The starting design was a 63-residue minibinder with four helices, docked against a MaoC-like domain-containing protein from a Deltaproteobacteria bacterium.

Target: MVRITKDTEIGQEFAGKPKKMIWERVWTFSGGVFTSQGWPKKNLHTDIEFAQNLGLPTVGVSATQYLGHMAELMIDLFGEAWLNHGRMSNVKFIKLVVDGDMLVSKAKVVGKEQEGSTVKYVLDIYVENQNHDKVLVGTATGIAG

Starting binder: MKLSIEFLKKVLKNNDPRKFFYVLAGIQRQTDDPKELKEIFEEAVEYYKEINPEFFKKYIDII

The predicted pose of the binder on its target:
């Protein structure tokens, strides 16, 4: 388990566990369980023919899904309170992610500021695929203490 | 630290659908079993629909 404390140093790096985006993970997160009931309608995350008609090789992974993987890493680093005090900003989705890709969330401490009895951190965040290509980049903040 | 459906329900009480779906994605990462992936999603969405009747308008921007 990766954690940030008041003693964490600039330059420290953290990663979540790699996770293969198997079809069932992608499909269920985007509501595929319910598409036969009319919600959600078929789309590029739930239907391979729909995705292929848009030019994708298979279904695309929702950006919300792997932003959620990054938020999980932030919660692992800062605790559940991160959802209250933390922020992700300047997030850019720079490469398509499809079913079958292996993703890993990563963070590097780039800023540290003492604020009374707590420490505020700034992290560079990114998600890498199985080829070590960045698919998401951005910044996160969190408070330790 | 292990995310739970109980915690997910607490996140939605604050009426923040983006954070709700982030936590849902994290809970689903805790398993590779397709049956569990479905059950987790179904439980979370049925709860969301019960407390937020305008669910369909909000989920389009998230998922």
């Amino acid at each position: 388990m990766v954690r940030i404390t008041k003693d964490t140093e600039i330059g420290q790096e953290f990663a979540g566990k790699p996770k293969k985006m198997i079809w069932e993970r992608v499909w269920t997160f985007s509501g595929g369980v319910f598409t036969s009931q009319g919600w959600p309608k078929k789309n590029l995350h739930t239907d391979i023919e729909f995705a292929q008609n848009l030019g994708l090789p298979t279904v695309g992974v929702s950006a919300t899904q792997y932003l959620g993987h990054m938020a999980e890493l932030m919660i692992d680093l800062f605790g559940e309170a991160w959802l209250n005090h933390g922020r992700m900003s300047n997030v850019k989705f720079i490469k398509l992610v499809v079913d079958g890709d292996m993703l890993v969330s990563k963070a590097k401490v780039v800023g540290k500021e003492q604020e009374g009895s707590t420490v505020k951190y700034v992290l560079d965040i990114y998600v890498e695929n199985q080829n070590h290509d960045k698919v998401l980049v951005g910044t996160a903040t969190g408070i330790a203490g | 630290m292990k995310l739970s459906i109980e915690f997910l329900k607490k996140v939605l009480k604050n009426n923040d659908p983006r954070k709700f779906f982030y936590v849902l994605a994290g809970i689903q990462r805790q398993t590779d079993d397709p049956k569990e992936l479905k059950e987790i999603f179904e439980e979370a969405v049925e709860y969301y629909k019960e407390i937020n009747p305008e669910f369909f308008k909000k989920y389009i921007d998230i998922i």

The binder's second helix lay at the center of the interface, with Tyr22 against the target helix around Gly68 and Arg29 reaching target Lys19 and Glu72. Its third helix covered target Phe29 and Phe34, its C-terminal end met target Trp39, and its N-terminal end rested near target Glu80 and Leu83.

All structures and outcomes here were computed from models of the interface, not measured. Each trial made substitutions in the parent, meaning the best binder up to that point.

Trial 1 was L3H+L24F+K38M. On the target, Leu3 had touched Ile75, Leu24 had touched Phe29, and Lys38 had lain against Trp27 and Val33. Our model suggested that the combination severely hindered recognition of the target. The variant could not be placed reliably, so there were no contacts to show which substitution was responsible.

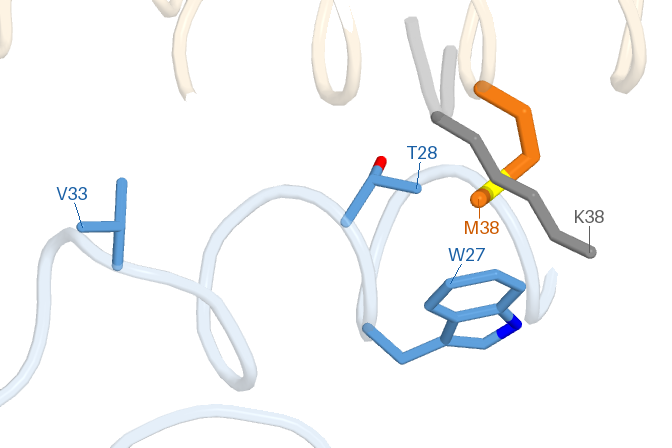
K38M beside target Trp27, Thr28 and Val33, with the old side chain gray, the new one orange and target residues blue. The close-ups each come from a single predicted structure, whose polar contacts are dashed; the description keeps to bonds found in a majority of the models.

Trial 2, L24I+E42N+Y59L, changed the leucine on target Phe29, the glutamate on target Val33 and Phe34, and the tyrosine on target Trp39. The mutant was predicted to bind less avidly than the parent. Ile24 kept its contact, but Asn42 only grazed its partners and Leu59 had no stable one. The shorter side chains may have left this hydrophobic surface less well covered.

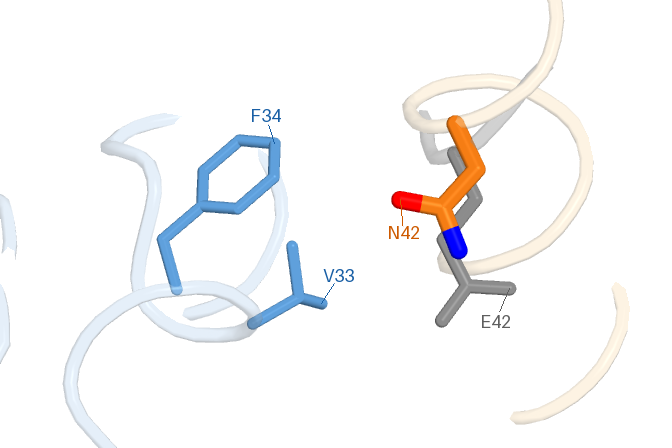
E42N beside target Val33 and Phe34.

Trial 3 was F21E+Y22H+Q28R, all in the second helix. Phe21 had brushed target Phe29 and Thr64, Tyr22 had nestled among target Thr64, Leu67, Gly68, Ala71 and Met88, and Gln28 had hydrogen-bonded to target Arg25 and Thr28. Predicted affinity was badly compromised. No dependable pose emerged, though adding charge and polarity beside a largely nonpolar patch was a plausible cause.

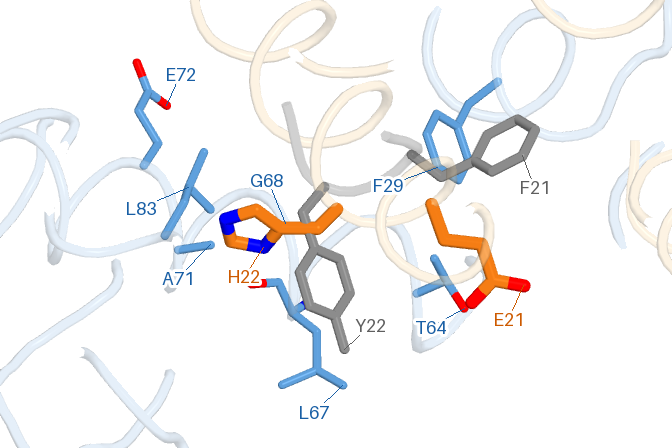
Y22H and F21E overlaid on the parent's pose, near target Phe29, Thr64, Leu67, Gly68 and Ala71.

Trial 4 was G26Y+P34R+E42I. Gly26 had scarcely reached target Glu72, Pro34 had rested on target Glu24, and Glu42 on target Val33 and Phe34. Given these substitutions, the model expected greatly diminished binding. Arg34 and Ile42 kept the same partners, while Tyr26 pressed against target Glu72 and Ile75, and binder Gln28 lost its bond to target Thr28. A bulky ring in place of glycine may have crowded the central helix, although it was not tested alone.

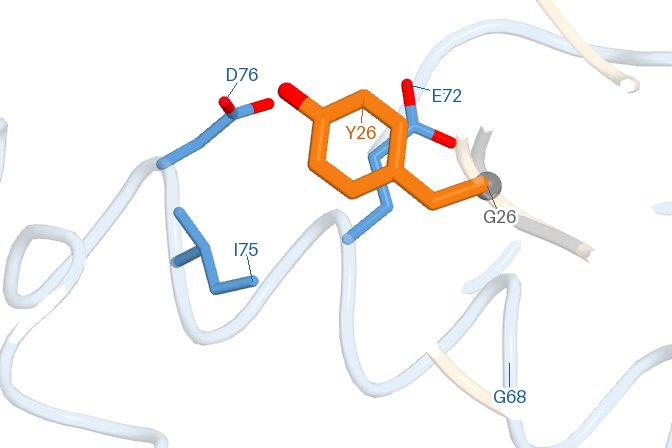
G26Y beside target Gly68, Glu72, Ile75 and Asp76.

Trial 5 was R29L+F55Y+F56V. Arg29 had formed a salt bridge with target Glu72, hydrogen-bonded to the backbone of target Lys17, and lain along target Lys19 and His69. Phe56 had touched target Trp39, and Phe55 had no regular partner. Next to the parent, the variant was modelled to bind far worse. Leu29 still packed but lost the salt bridge and the Lys17 bond, Val56 hardly reached the tryptophan, and Tyr55 stayed clear. Both the polar and the aromatic losses could have contributed.

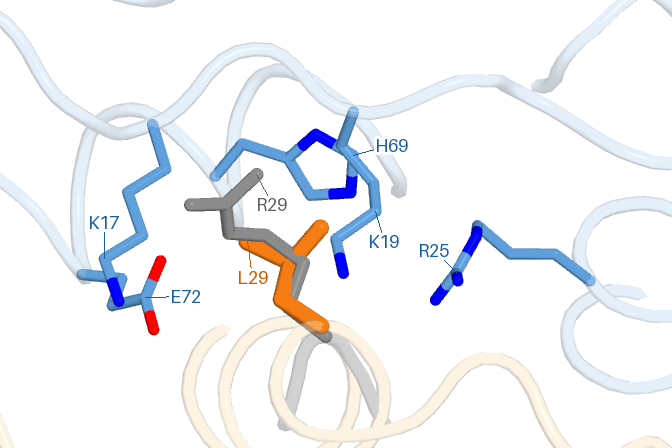
R29L among target Lys17, Lys19, Arg25, His69 and Glu72.

Trial 6, Y22N+R29V+I63H, replaced the tyrosine near target Gly68, the arginine paired with target Glu72, and the terminal isoleucine on target Phe29, Ser30 and Trp39. Our model suggested that this greatly hindered recognition. It found no trustworthy pose, and with separate parts of the interface changed together, the cause remained open.

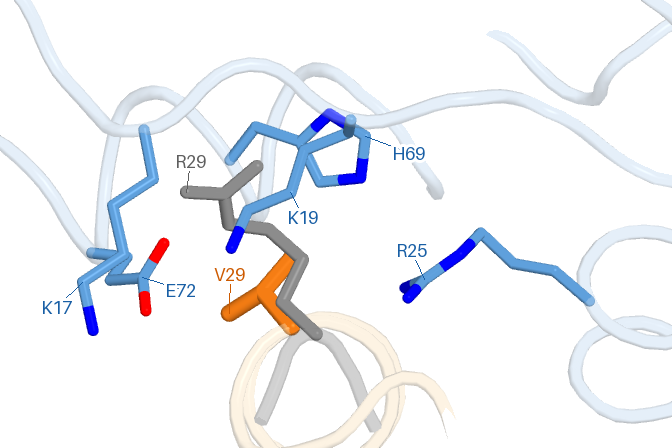
R29V among target Lys17, Lys19, Arg25, His69 and Glu72.

Trial 7 was D32Q alone. Asp32, in the loop after the second helix, had formed salt bridges with target Lys19 and Arg25. The mutant was expected to bind far less avidly than the parent, and its placement was uncertain. Glutamine can hydrogen-bond but is longer and neutral, so this basic patch probably favored a compact negative charge.

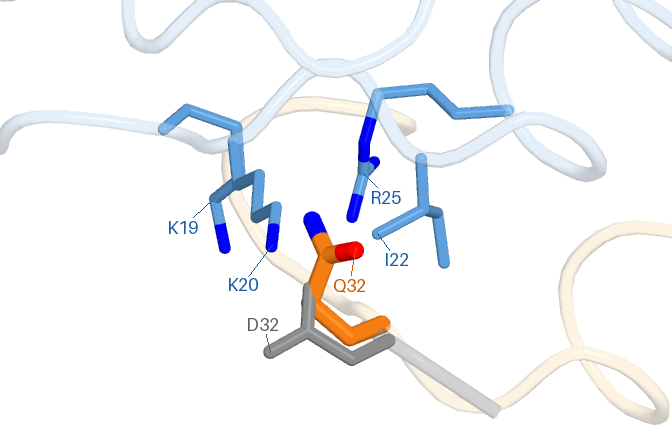
D32Q overlaid on the parent's pose, near target Lys19, Lys20, Ile22 and Arg25.

Trial 8 was F21Y+R29D+I62N. Phe21 had skimmed target Phe29 and Thr64, Arg29 had paired with target Glu72, and Ile62 had held target Thr64 through packing and a backbone hydrogen bond. Computed affinity was severely compromised. Tyr21 packed more closely, but Asn62 lost hold of the target. Asp29 bridged to target Arg25 yet sat close to target Glu72, and binder Asp32 lost its bridge to target Lys19. Repulsion from the glutamate was probably part of the cost.

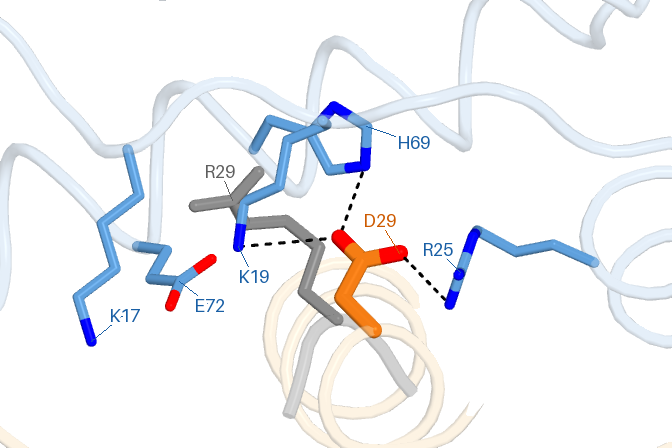
R29D among target Lys19, Arg25, His69 and Glu72.

Trial 9 was N15Y+P34I+E42I. Asn15, in a loop, had made no lasting contact, while in the third helix Pro34 had touched target Glu24, and Glu42 target Val33 and Phe34. Given these substitutions, the model expected improved binding, and this variant became the parent.

Tyr15 now lay against target Leu83 and Asn84, Ile34 against target Glu24, and Ile42 against target Phe34. Binder Lys10 also gained a salt bridge to target Glu80, and binder Gln30 a hydrogen bond to target Glu72. The tyrosine plausibly extended the interface, and isoleucine may have suited an aromatic neighbor better than glutamate did. No substitution was isolated, however, and E42I had also appeared in the unfavorable trial 4.

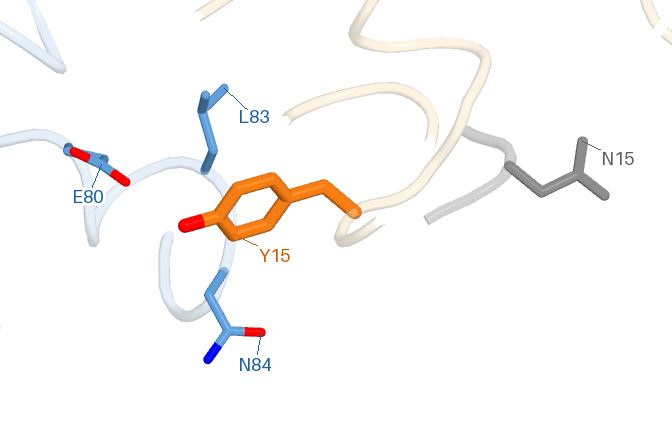
N15Y near target Glu80, Leu83 and Asn84, with the old binder overlaid on the new pose.

Trial 10 was Q28N. In the new parent, Gln28 no longer bonded to target Thr28 and offered only a backbone hydrogen bond to target Arg25. Next to that parent, the variant was predicted to bind better, and it was carried forward.

Asn28 kept the backbone bond, packed against target Arg25, and added hydrogen bonds to that arginine's backbone and side chain and to target Gln65. Shortening the side chain by one methylene apparently put the same amide within reach of better partners. The gain came even though binder Asp32 lost its salt bridge to target Arg25.

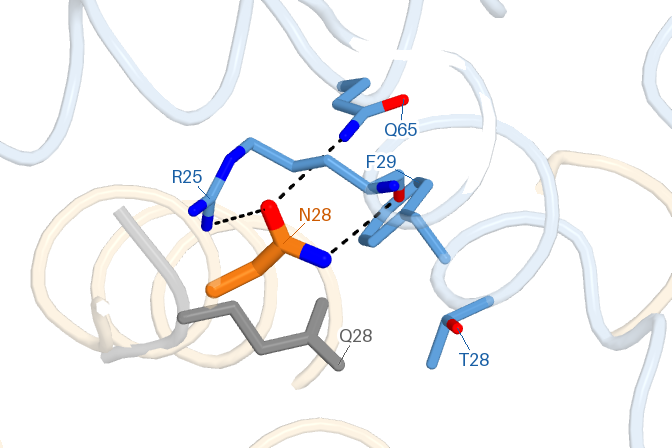
Q28N among target Arg25, Thr28, Phe29 and Gln65.

Trial 11 was N14K+R29Y+I63L. Asn14 had no stable partner, Arg29 had still engaged target Lys17 and Glu72, and Ile63 had sat on target Phe29, Ser30 and Trp39. Our model suggested that the set strongly hindered recognition. Lys14 only brushed target Glu80, and Leu63 lost target Phe29. Tyr29 bonded to the backbone of target Lys20 but could not replace the salt bridge, which seemed the likeliest problem.

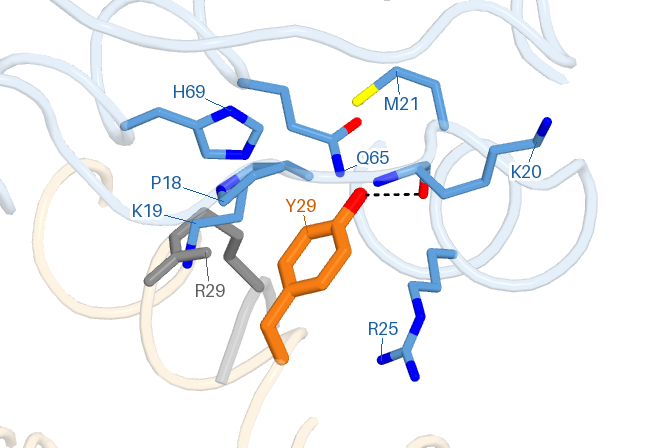
R29Y near target Lys19, Lys20, Arg25 and His69.

Trial 12 was I62L, at the fourth-helix residue that had packed against and hydrogen-bonded to target Thr64. The mutant was predicted to bind about as well as the parent, which was retained. Leu62 lost the packing but kept the backbone bond, suggesting that the side-chain contact contributed little.

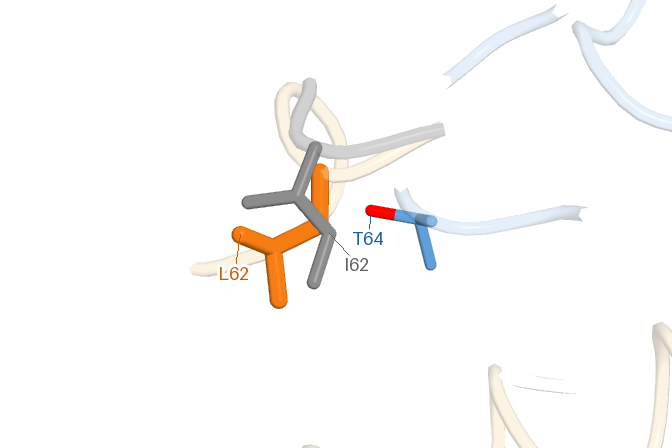
I62L beside target Thr64.

Trial 13 was R29Y alone, replacing the arginine that had linked target Lys17 and Glu72. Predicted affinity was heavily compromised. Tyr29 lay against target Lys19, Arg25 and His69 and bonded to the backbone of target Lys20, but the arginine's links were gone. Binder Asn28 also lost a bond to target Arg25, and binder Tyr22 its contact with target Thr64. This substitution was thus enough for a large loss, probably by removing the charge and disturbing its neighbors.

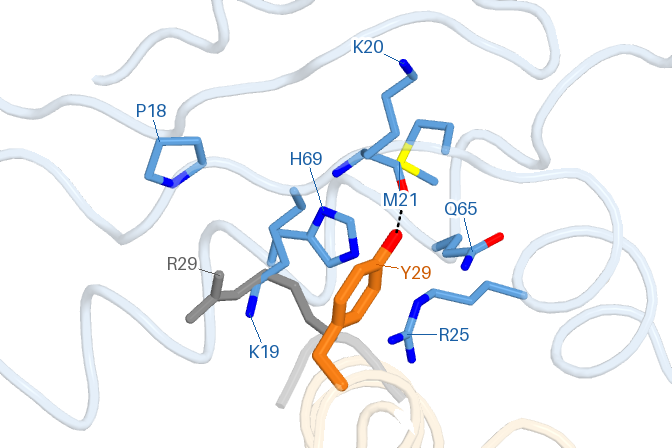
R29Y among target Lys19, Lys20, Arg25, Gln65 and His69.

Trial 14 was K35E+I62L+I63L. Lys35 had no regular contact, Ile62 had touched target Thr64, and Ile63 had covered target Phe29, Ser30 and Trp39 while its backbone bonded to target Ser30 and Ser62. Given these changes, the model expected essentially unaltered binding, so the parent stayed. Glu35 remained off the interface, Leu62 kept its backbone bond, and Leu63 reproduced the isoleucine's contacts. The binder's tail seemed to accept either aliphatic shape.

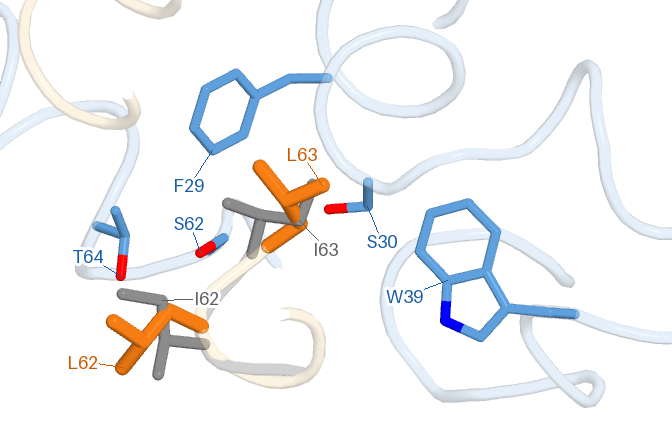
I63L and I62L near target Phe29, Ser30, Trp39, Ser62 and Thr64.

Trial 15, R29Y+V45L+I62L, changed the arginine on target Glu72, the valine on target Phe34 and the isoleucine on target Thr64. Next to the parent, the variant was computed to bind far worse. Leu45 kept its contact and the Leu62 backbone added a bond to target Ser62. Tyr29 again lacked the salt bridge, and binder Asn28 lost bonds to target Arg25 and Gln65. R29Y alone could have accounted for the drop.

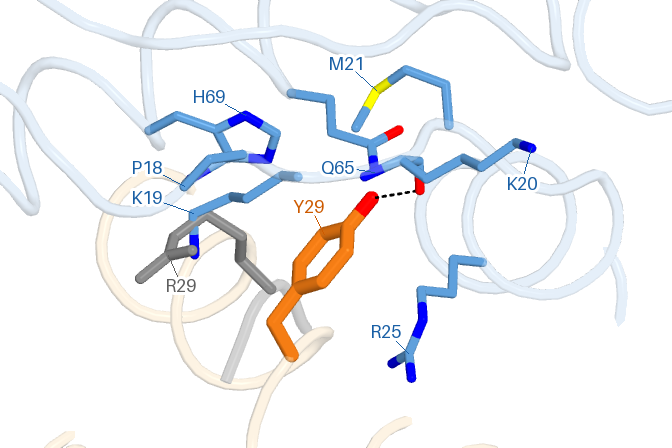
R29Y beside target Lys19, Lys20, Met21, Arg25 and His69.

Trial 16 was R29H, another replacement of the arginine spanning target Lys17 and Glu72. Our model suggested that it sharply hindered recognition. His29 hydrogen-bonded to target His69 and touched target Lys19, Met21 and Arg25, while binder Asn28 again lost a bond to that arginine. Histidine, shorter and mostly neutral, was presumably a poor partner for target Glu72.

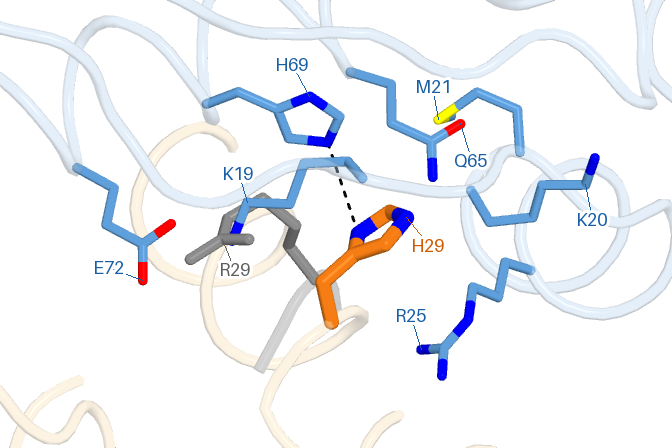
R29H among target Lys19, Met21, Arg25, His69 and Glu72.

Trial 17 was G26A+R29Y+F41Y. Gly26 had grazed target Glu72, Arg29 had paired with it, and Phe41 had lain across target Thr28, Phe29, Gly31, Val33 and Phe34. The mutant was expected to bind much less avidly than the parent. Ala26 touched the glutamate, and Tyr41 kept its packing while adding hydrogen bonds to the target backbone. These gains apparently could not offset Tyr29's missing salt bridge and the bonds lost at binder Asn28.

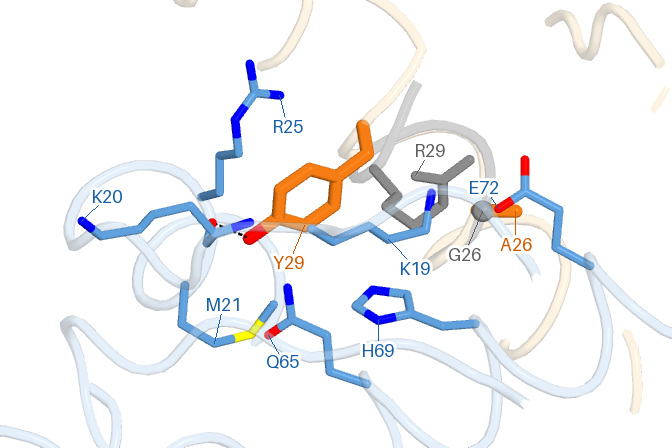
R29Y and G26A near target Lys19, Arg25, His69 and Glu72.

Trial 18, G26A+R29Y+I63L, changed the same glycine and arginine beside target Glu72, along with the isoleucine on target Phe29, Ser30 and Trp39. Modelled affinity was compromised, though less severely than with R29Y alone. Ala26 touched the glutamate and Leu63 preserved the tail's contacts, while Tyr29 packed around target Arg25 and His69 with no salt bridge. The contacts did not clearly explain the milder loss.

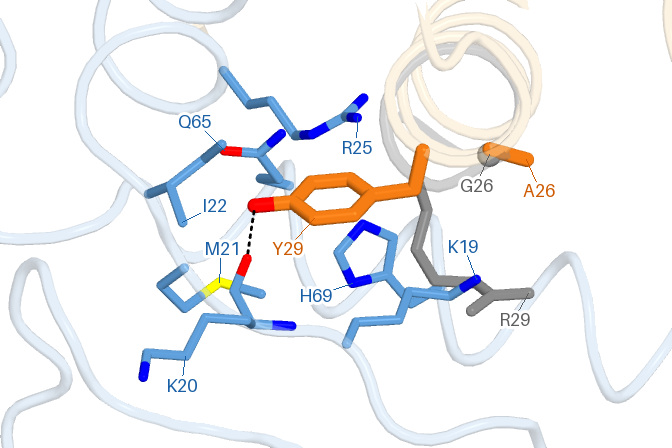
R29Y and G26A near target Lys19, Met21, Arg25, Gln65 and His69.

The best design overall came from trial 10 and carried N15Y+Q28N+P34I+E42I. It was predicted to bind better than the start, with a confidently modelled interface.

Final binder: MKLSIEFLKKVLKNYDPRKFFYVLAGINRQTDDIKELKEIFIEAVEYYKEINPEFFKKYIDII

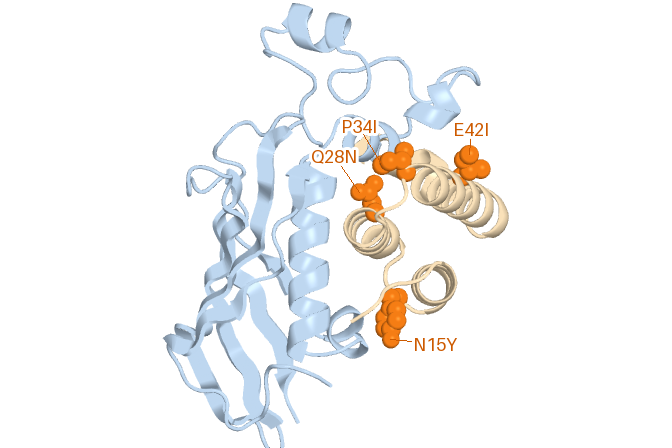
The final complex, with the target pale blue, the binder pale orange and the side chains that differ from the start as orange spheres.

Against this target, the predictions favored a closely matched polar center: arginine at binder position 29 for target Glu72 and the Lys17 backbone, aspartate at 32 for target Lys19, and the short amide of asparagine at 28 for target Arg25 and Gln65. Each preference was supported by a single substitution.

Around that center they favored aromatic and aliphatic side chains, although here the evidence came from contacts and combined changes. Binder Tyr22 covered the target helix near Gly68, Phe41 and Ile42 covered target Val33 and Phe34, Tyr15 reached target Leu83, and Ile34 met target Ile22 and Glu24. Binder positions 62 and 63 accepted isoleucine or leucine.

The predictions argued against replacing binder Arg29 or neutralizing Asp32 and, less certainly, against a bulky residue at 26 or smaller or more polar residues over the target's hydrophobic patches. No added packing or hydrogen bond made up for losing the arginine.